# Fitting an antibody to an excisionase surface

How does an antibody grip a surface where positive and negative side chains sit a helical turn apart, with leucines and tyrosines alongside? Covering a charge strips away its water, a cost that a suitable partner must repay, while nonpolar surface calls for a close fit. Our target, an excisionase family DNA binding protein from Pseudomonadota, poses both problems at one largely helical site.

Target sequence: MGTLVTVDINGAADMMKVHPKTILDLIRDGVLPAARIGRAYVLLSKDVLDYVQQQITNQTAERLAIQGRQIRPPDKRPRRTRRSPPNL

Starting antibody Fv: VH: QVQLVQSGAEVKKPGASVKVSCKGSGYTITNDSIHWVRQAPGQRLEWIGEIDTESGITYYNQKFKGRVTLTVDISASTAYMELSSLRSEDTAVYYCARFLPRFRPRDYKEVWGQGTLVTVSS VL: DVVMTQSPLSLPVTPGEPASISCRSSQSLVNILGKNSLNWYLQKPGQSPQLLIYGASNRASGVPDRFSGSGSGTDFTLKISRVEAEDVGVYYCMQQLELPYTFGQGTKVEIK

A model of the two together, with the target as the first chain:
Amino acid sequence: MGTLVTVDINGAADMMKVHPKTILDLIRDGVLPAARIGRAYVLLSKDVLDYVQQQITNQTAERLAIQGRQIRPPDKRPRRTRRSPPNL
Amino acid sequence: QVQLVQSGAEVKKPGASVKVSCKGSGYTITNDSIHWVRQAPGQRLEWIGEIDTESGITYYNQKFKGRVTLTVDISASTAYMELSSLRSEDTAVYYCARFLPRFRPRDYKEVWGQGTLVTVSS
Amino acid sequence: DVVMTQSPLSLPVTPGEPASISCRSSQSLVNILGKNSLNWYLQKPGQSPQLLIYGASNRASGVPDRFSGSGSGTDFTLKISRVEAEDVGVYYCMQQLELPYTFGQGTKVEIK
């Protein structure tokens, strides 16, 4: 795994491609882990990237779910053995 | 009950400064963000800026071009907005507010101060 | 700056009837969590603004269920299913997507 590096609010904002205020709001709201050391917020770059990965995963899944609600899924999903066809 | 209580109305001449206070009552304004919003007579609401009460970090509407300064005194549980080089178009009601969290809204209440009328006249 | 445009700007209503207010933004208000950064406020005569709706569609605590918000991206609607006398005032939409936060022009709702 690469070197653990710390970033400040501006560094995290650059990594996430958002305004620095968005990072401050994410920290204040308890969504993005950070510590306050002296007068500055400090984040681990790994935690910022993990958050980005989580958002990529979640939003991709949501886009696919929306599309799936408009298109009936194929009827070939695995089923548990106790499942009953007449169970409406 | 959580309140934000603002200082009283002010009458100022052009070129002067005004400092409006906003005191937290029923809670301490730590770990929070205090926003300032104004409303000139007959005009829409206008966001001025915000201060993070823990770090002192501020963000300003560029419209005010360095004329506004936001500060906080944690020991007094009070936020301040100072507006300098006043013009007649700065006549407005000035509000402080604690907005809901932007990314993790919870069952808690957004709170606005009662407003402070600042009148700028010759 | 994100421009917020409301219509109508004036809305006379008969008590008990529905009302609908439109808000349009000059750009999408979808934030990094995929949520709409759009709030609705009511400013009753002589009072501070009060939050009605956050995130386009979520009622704030203590707001009656006759108020509902909908829309996504750039087009948003506030509906009052049955207007009551205490609903008079000016309604504002506000975006929280990017600085400076900006409000619509307001829609004055009054009893006719």
């Amino acid at each position: 795994m690469g070197t653990l590096v710390t970033v400040d609010i501006n560094g995290a904002a650059d990594m996430m491609k958002v305004h620095p205020k968005t990072i401050l709001d994410l920290i204040r709201d308890g969504v993005l882990p950070a510590a306050r050391i002296g007068r500055a917020y400090v984040l681990l770059s790994k935690d910022v990237l993990d958050y980005v990965q989580q958002q990529i995963t979640n939003q991709t899944a949501e886009r696919l779910a929306i599309q799936g609600r408009q298109i009936r899924p194929p009827d070939k999903r695995p089923r548990r053995t106790r499942r009953s066809p007449p169970n409406l | 009950q959580v309140q934000l209580v603002q200082s009283g109305a002010e009458v100022k001449k052009p070129g002067a400064s005004v400092k409006v206070s906003c005191k937290g009552s029923g809670y301490t304004i730590t770990n929070d963000s205090i926003h300032w919003v104004r409303q000139a007579p007959g005009q829409r609401l206008e966001w001025i800026g915000e201060i993070d009460t823990e770090s002192g970090i501020t963000y300003y509407n560029q419209k005010f071009k360095g004329r506004v300064t936001l500060t906080v005194d944690i020991s007094a549980s009070t936020a301040y907005m100072e507006l300098s080089s006043l013009r007649s178009e700065d006549t407005a009601v000035y509000y402080c507010a604690r907005f809901l969290p932007r990314f993790r809204p919870r069952d808690y209440k957004e709170v606005w101060g009662q407003g402070t009328l600042v009148t700028v006249s010759s | 700056d994100v421009v917020m445009t409301q219509s109508p700007l004036s809305l006379p209503v008969t008590p008990g009837e529905p009302a609908s207010i439109s808000c349009r933004s000059s750009q999408s208000l979808v934030n990094i969590l995929g949520k709409n950064s759009l709030n609705w406020y009511l400013q009753k005569p002589g009072q501070s603004p009060q939050l009605l709706i956050y995130g386009a569609s979520n009622r704030a605590s203590g707001v009656p269920d006759r108020f509902s918000g909908s829309g996504s991206g750039t087009d948003f609607t506030l509906k009052i299913s049955r207007v009551e006398a205490e609903d008079v005032g000016v309604y504002y939409c506000m975006q929280q997507l990017e600085l400076p936060y900006t409000f619509g022009q307001g829609t004055k709702v009054e009893i006719k």

Every structure here is predicted, and every binding verdict is computed from its modelled interface rather than measured. Numbering is sequential along each chain. Antibody residues carry VH or VL, and all others belong to the target.

At the start, CDR-H2 makes salt bridges with K21, R28 and R36, CDR-H3 lies along the helix from T22 to D29, and CDR-L1 reaches L26 and Q59. Each variant is compared with the parent sequence, meaning the best design so far.

## VH R102N

What happens when VH R102N removes a positive charge from CDR-H3?

Result: Predicted affinity holds steady, and the parent sequence stays. Arginine's salt bridge with D25 and hydrogen bond to T22 go, but so does its uneasy proximity to positive K21. Asparagine hydrogen-bonds to D25 and keeps the backbone bond to D29, so losses and gains plausibly cancel.

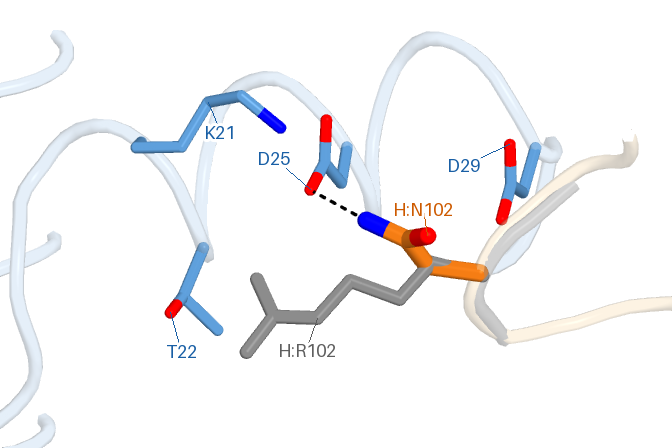
VH R102N beside K21, T22, D25 and D29, with the old side chain gray, the new one orange and target residues blue. Throughout, dashed lines are the polar contacts of just the one model drawn; some don't hold up in repeat predictions, and the text doesn't count them.

## VH E50Q, D52F, Y59D and R102M

What if VH E50Q, D52F and Y59D rearrange CDR-H2's acids while VH R102M changes CDR-H3?

Result: Predicted affinity decreases sharply, and the variant is dropped. It cannot be placed reliably, so its contacts are unknown. Removing the salt-bridge partners of K21, R28 and D25 together is a likely cause, though no single mutation can be blamed.

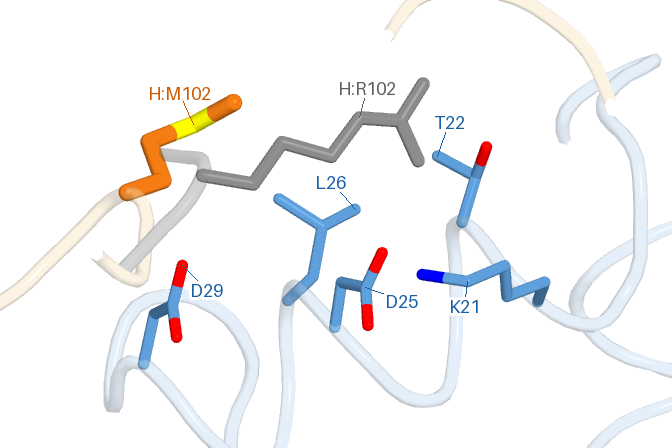
VH R102M, overlaid on the parent's pose, near K21, T22, D25 and D29.

## VH S33T and P101G

How do VH S33T in CDR-H1 and VH P101G in CDR-H3 fare together?

Result: The prediction is a draw, and neither is kept. Threonine only grazes R28, where serine sat snugly, and glycine, like proline, skims D29. Possibly in compensation, R28 gains a backbone hydrogen bond from VH N31 and a salt bridge with VH E54.

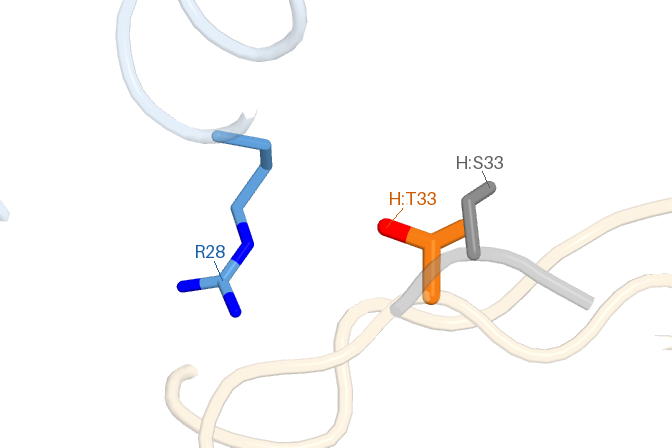
VH S33T beside target R28.

## VH Y108P and VL L33F

What follows from VH Y108P in CDR-H3 together with VL L33F in CDR-L1?

Result: The variant ties in silico, leaving the parent sequence in place. Phenylalanine rests against L26, Y51 and Q55, whereas leucine merely brushes the latter two. VH position 108 has no lasting target contact either way. Extra contact need not bring a predicted gain.

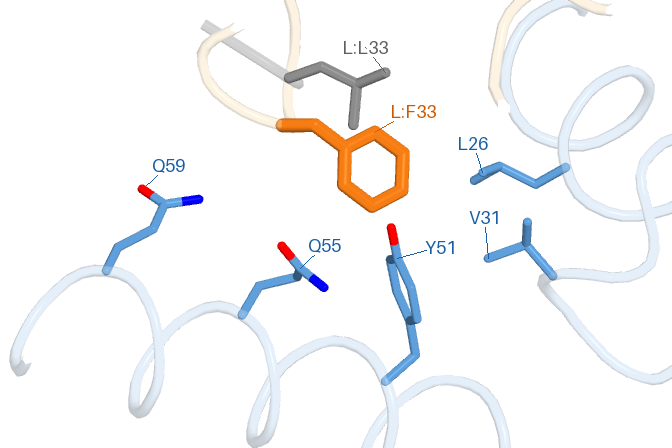
VL L33F among L26, V31, Y51, Q55 and Q59.

## VH D32E

Does lengthening a CDR-H1 acid with VH D32E matter?

Result: Predicted binding is essentially unchanged, so aspartate stays. Both acids sit at the fringe of R28, and neighboring VH S33 simply trades close packing against that arginine for a hydrogen bond.

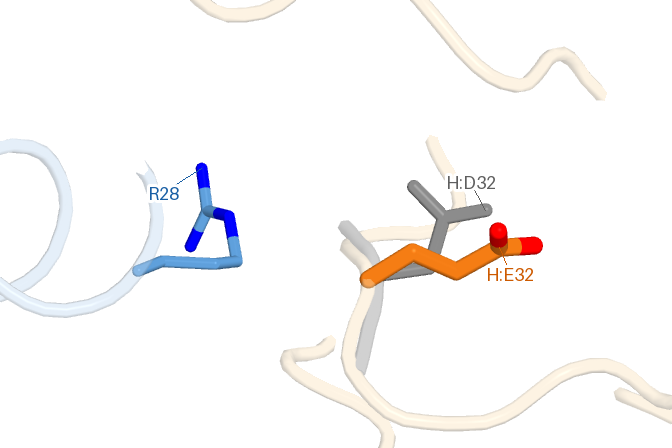
VH D32E beside target R28.

## VH E50K, S55E and P101S with VL I32V

What do you expect from VH E50K, S55E and P101S combined with VL I32V?

Result: The set is predicted to diminish binding greatly and is discarded. No dependable binding geometry emerges. Lysine replaces the acid that pairs with K21, suggesting repulsion, but the parent's contacts from VH S55 to Y41 and VL I32 to L26 may also suffer.

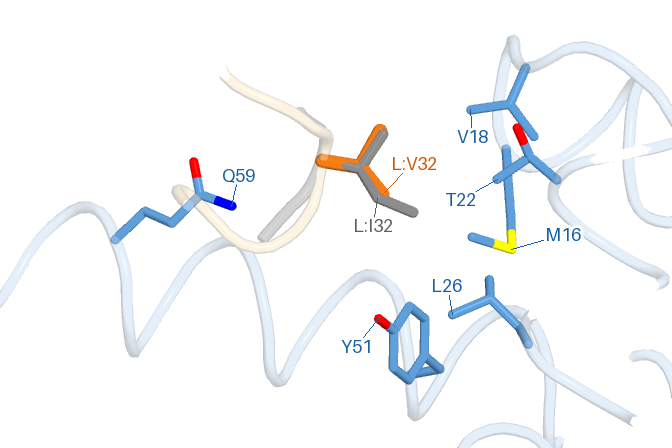
VL I32V, overlaid on the parent's pose, near T22, L26, Y51 and Q59.

## VH S55M and P101R

What do longer side chains do, with VH S55M in CDR-H2 and VH P101R in CDR-H3?

Result: They come out level in the prediction and are not retained. Methionine extends serine's contact with Y41 to R36, R39 and A40. Arginine lies against R28 and D29 and hydrogen-bonds to R28's backbone. However, VH S33 loses its fit against R28, as does VH I57 against Y41, perhaps offsetting the gains.

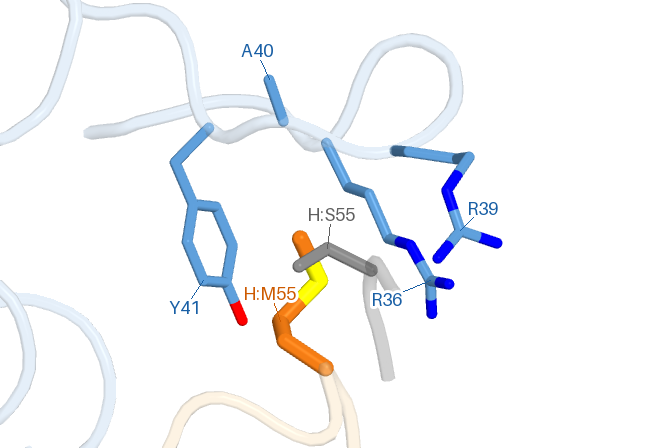
VH S55M with R36, R39, A40 and Y41.

## VH P101G

How does VH P101G, which frees the backbone from proline's ring, behave alone?

Result: Computed affinity hardly moves, and proline stays. Contact with D29 remains marginal. Hydrogen bonds form from VH S33 to R28 and VH R104 to D29, but the hold on Y41 loosens and VH R106 approaches the similarly charged R28.

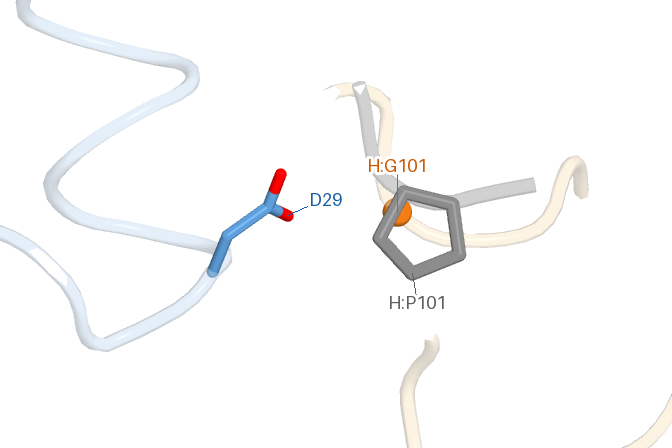
VH P101G beside target D29.

## VH T28S and VL L33M

What about VH T28S in CDR-H1 paired with VL L33M in CDR-L1?

Result: Predicted affinity increases, and this becomes the parent sequence. Leucine's glancing contacts with Y51 and Q55 give way to methionine nestled against V31. A flexible nonpolar chain may suit that valine. VH position 28 makes no stable target contact before or after, but its contribution cannot be excluded.

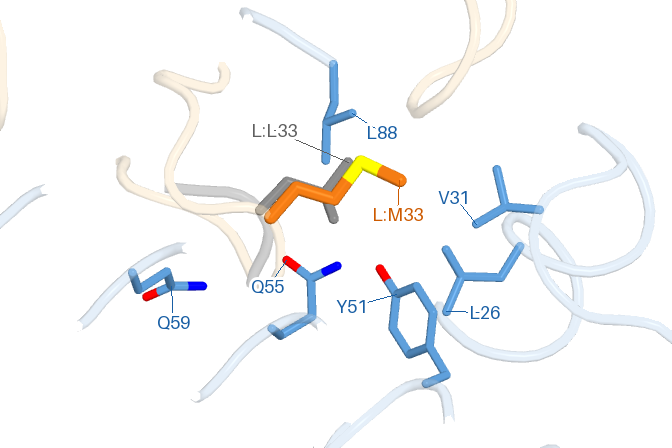
VL L33M among L26, V31, Y51 and Q55.

## VH R102L and F103I with VL G34L and K35R

How does the interface respond to VH R102L and F103I in CDR-H3, plus VL G34L and K35R in CDR-L1?

Result: The variant underperforms badly in silico and is set aside. Its placement is uncertain, so we reason from the parent. It lacks both the arginine paired with D25 and the ring covering T22, D25, L26 and D29. Replacing flexible glycine near Q59 could add strain.

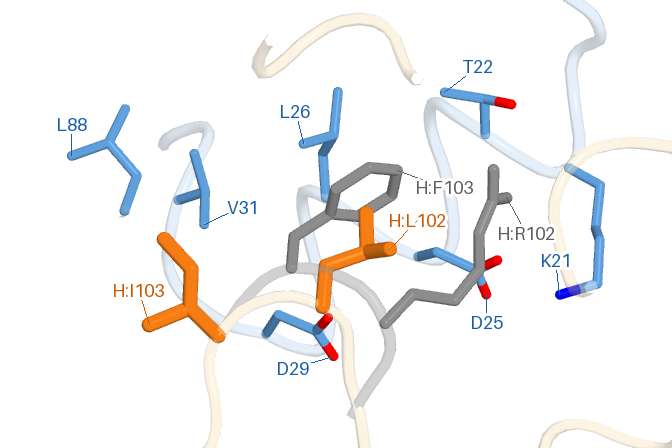
VH F103I and R102L, overlaid on the parent's pose, near T22, D25, L26 and D29.

## VH E50Y, I57F and R106Q with VL N58Q

What if VH E50Y and I57F bring rings into CDR-H2, alongside VH R106Q in CDR-H3 and VL N58Q in CDR-L2?

Result: This comes out far behind in the prediction, and the parent sequence stands. The modelled complex is too uncertain to read. Tyrosine cannot reproduce the salt bridges VH E50 makes with K21 and, in this parent, R28. Phenylalanine might also crowd L24 and Y41. The other two positions have little or no contact to lose.

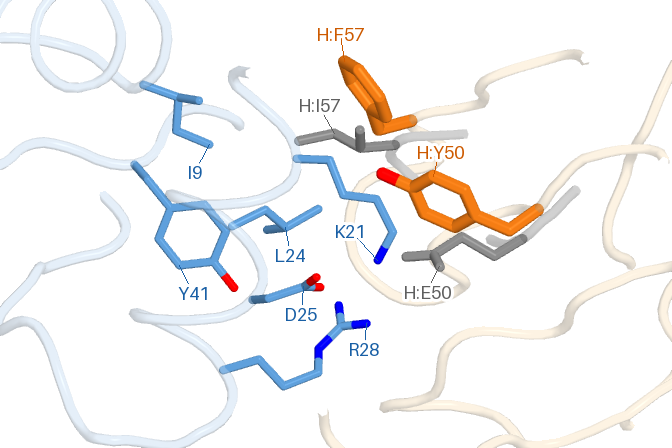
VH E50Y and I57F near K21, L24, R28 and Y41.

## VL L99I

Does moving a side-chain branch in CDR-L3 with VL L99I register?

Result: The two perform alike in silico, so leucine remains. Either isomer leans on K21, apparently offering similar nonpolar surface.

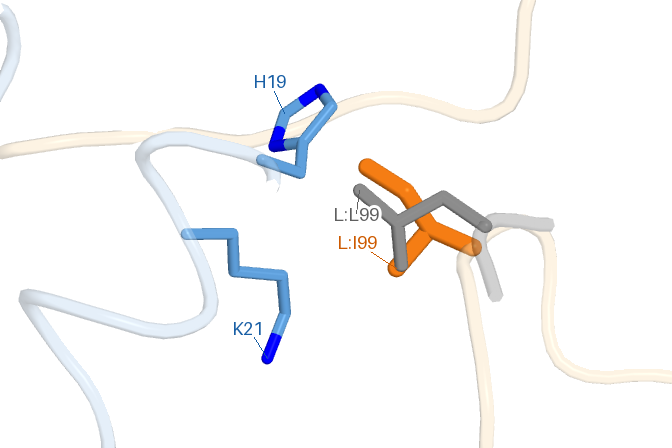
VL L99I beside H19 and K21.

## VH S55N and R102L with VL I32L and G34L

Where do VH S55N and R102L take us when joined by VL I32L and G34L?

Result: Predicted affinity decreases, and none is kept. VH L102 touches D25 but cannot form a salt bridge, while VH N55 and VL L32 sit more loosely against Y41 and Y51, respectively. New contacts from VL L34 to Q59 and E62 seem insufficient compensation. Since VH R102N is tolerated, the lost charge alone is an unlikely explanation.

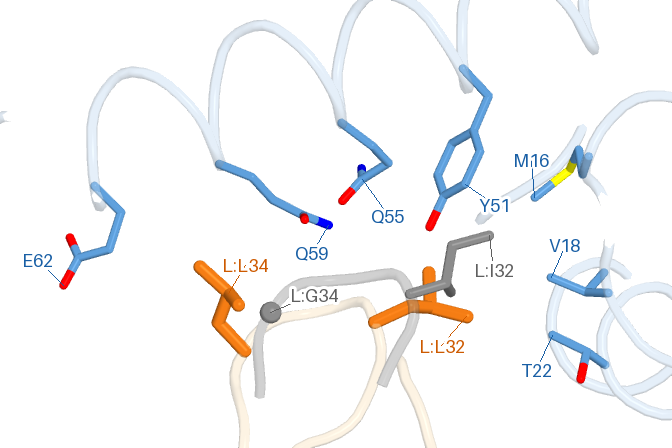
VL I32L and G34L near T22, Y51, Q55, Q59 and E62.

## VH S55V

What does a small nonpolar side chain do in CDR-H2, as in VH S55V?

Result: Modelled binding is much the same, and serine stays. Valine keeps the Y41 contact and adds R36, but VH I57 loses contact with Y41. As with methionine here, contact seems merely redistributed.

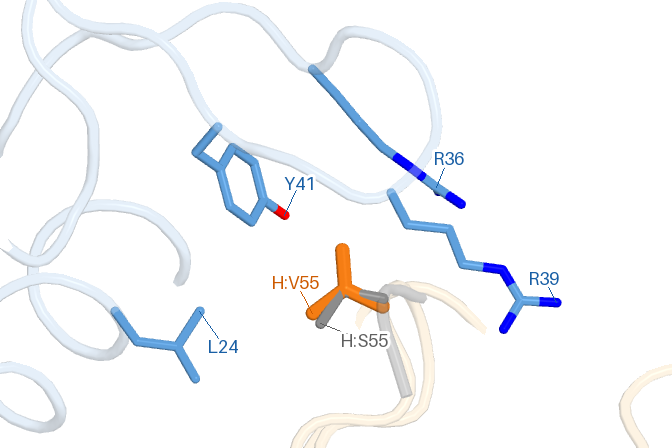
VH S55V with L24, R36, R39 and Y41.

## VL M33Q

What happens when VL M33Q puts an amide in CDR-L1?

Result: The mutation is predicted to boost binding and joins the parent sequence. Methionine's contact with V31 is exchanged for a hydrogen bond to Y51. This lone mutation earns the credit, plausibly because glutamine can pair with the tyrosine hydroxyl better than leucine, phenylalanine or methionine can.

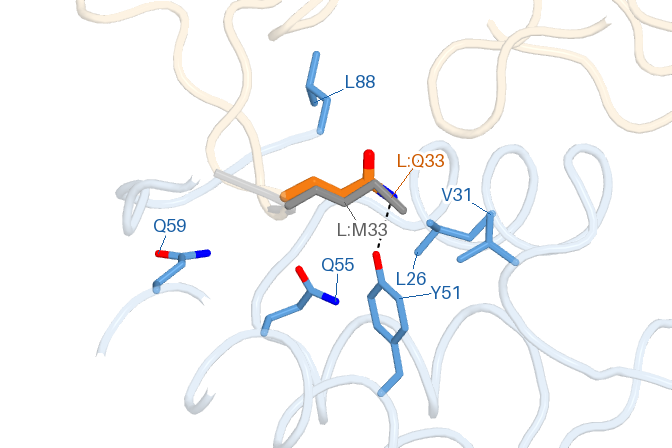
VL M33Q among L26, V31, Y51 and Q55.

## VL I32W

How does a large ring fare next door, with VL I32W?

Result: It underperforms in silico, so the parent sequence is unchanged. Tryptophan retains the backbone hydrogen bond to Q59 and spreads over T22, L26, Y51 and Q55. Elsewhere, CDR-H2 gains hydrogen bonds and VH R104 switches from G30's backbone to D29's. These contacts do not explain the decline.

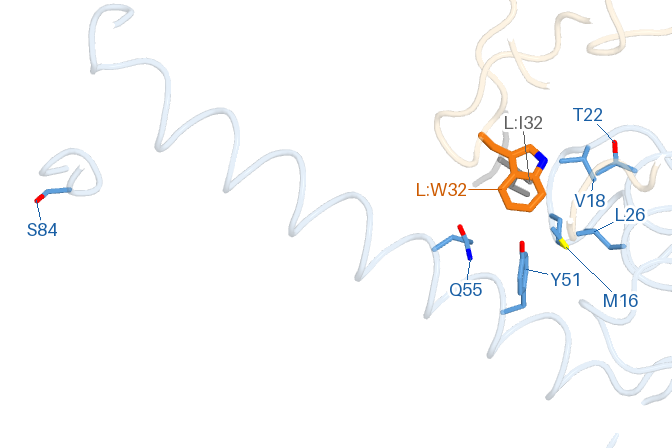
VL I32W near T22, L26, Y51 and Q55.

## VH T30A, P101K and Y108Q with VL I32W

What if VL I32W comes with VH T30A in CDR-H1 and VH P101K and Y108Q in CDR-H3?

Result: The combination comes out ahead in the prediction, and all four are carried forward. Tryptophan now meets V18 instead of L26, along with T22, Y51 and Q55. Lysine rests on D29 as proline does, and VH positions 30 and 108 still lack lasting contacts. VH R102 settles against T22 and escapes K21's charge, although VL Q33 loses its bond to Y51. Because tryptophan alone does worse, its companions matter, perhaps by adjusting the loops, but their individual roles are unresolved.

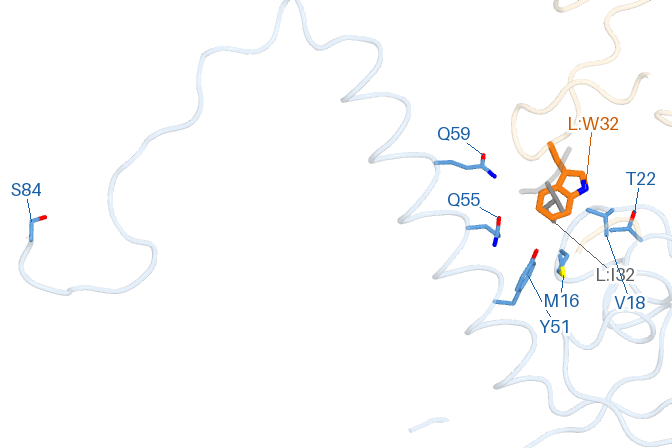
VL I32W near V18, T22, Y51, Q55 and Q59.

## VH K101G and F103Y

What comes of removing a side chain and adding a hydroxyl in CDR-H3, with VH K101G and F103Y?

Result: Predicted affinity decreases steeply, and both are rejected. Glycine scarcely reaches D29. Tyrosine's packing shifts from D29 to T22, while VH R102 loses its T22 contacts and its close fit against D25, and again nears K21. Glycine's earlier neutrality casts suspicion on the hydroxyl, but losing lysine in this background could also matter.

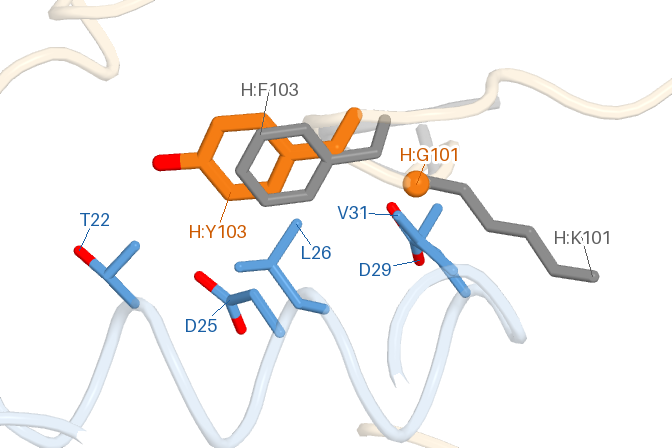
VH F103Y and K101G with T22, D25, L26, D29 and V31.

## The accumulated mutations

The overall best design carries VH T28S, T30A, P101K and Y108Q with VL I32W and L33Q. In silico, it outperforms the starting antibody by a wide margin.

Its sequence: VH: QVQLVQSGAEVKKPGASVKVSCKGSGYSIANDSIHWVRQAPGQRLEWIGEIDTESGITYYNQKFKGRVTLTVDISASTAYMELSSLRSEDTAVYYCARFLKRFRPRDQKEVWGQGTLVTVSS VL: DVVMTQSPLSLPVTPGEPASISCRSSQSLVNWQGKNSLNWYLQKPGQSPQLLIYGASNRASGVPDRFSGSGSGTDFTLKISRVEAEDVGVYYCMQQLELPYTFGQGTKVEIK

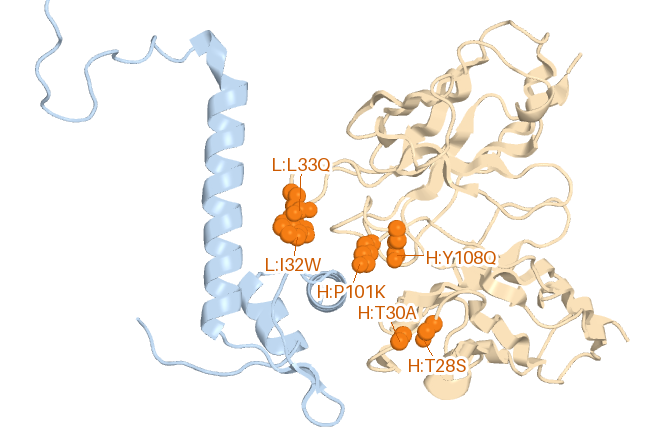
The whole final complex, with the target pale blue, the binder pale orange and side chains that differ from the start as orange spheres.

## What does this target want?

The predictions favor acids in CDR-H2 facing the target's bases: VH E50 at K21, VH D52 at R28 and VH E54 near R36. Beside them, VH I57 covers L24 and VH Y59 lies against H19 and K21. In CDR-H3, they favor phenylalanine at VH 103 over D25, L26 and D29, and a hydrogen-bond donor for D25 at VH 102, where arginine and asparagine serve similarly. Support for the acids and the phenylalanine comes from contacts and combined mutations, so their individual importance remains an inference.

In CDR-L1, the predictions prefer glutamine at VL 33, near Y51. They favor tryptophan at VL 32 only in the company of VH A30, K101 and Q108, among the combinations tried. VH 55 and VL 99 tolerate some variation without a predicted gain.

To preserve predicted affinity, avoid combinations that remove or reverse the charge at VH 50 or replace VH F103, and do not assume that a bulkier side chain helps just because it touches more of the target.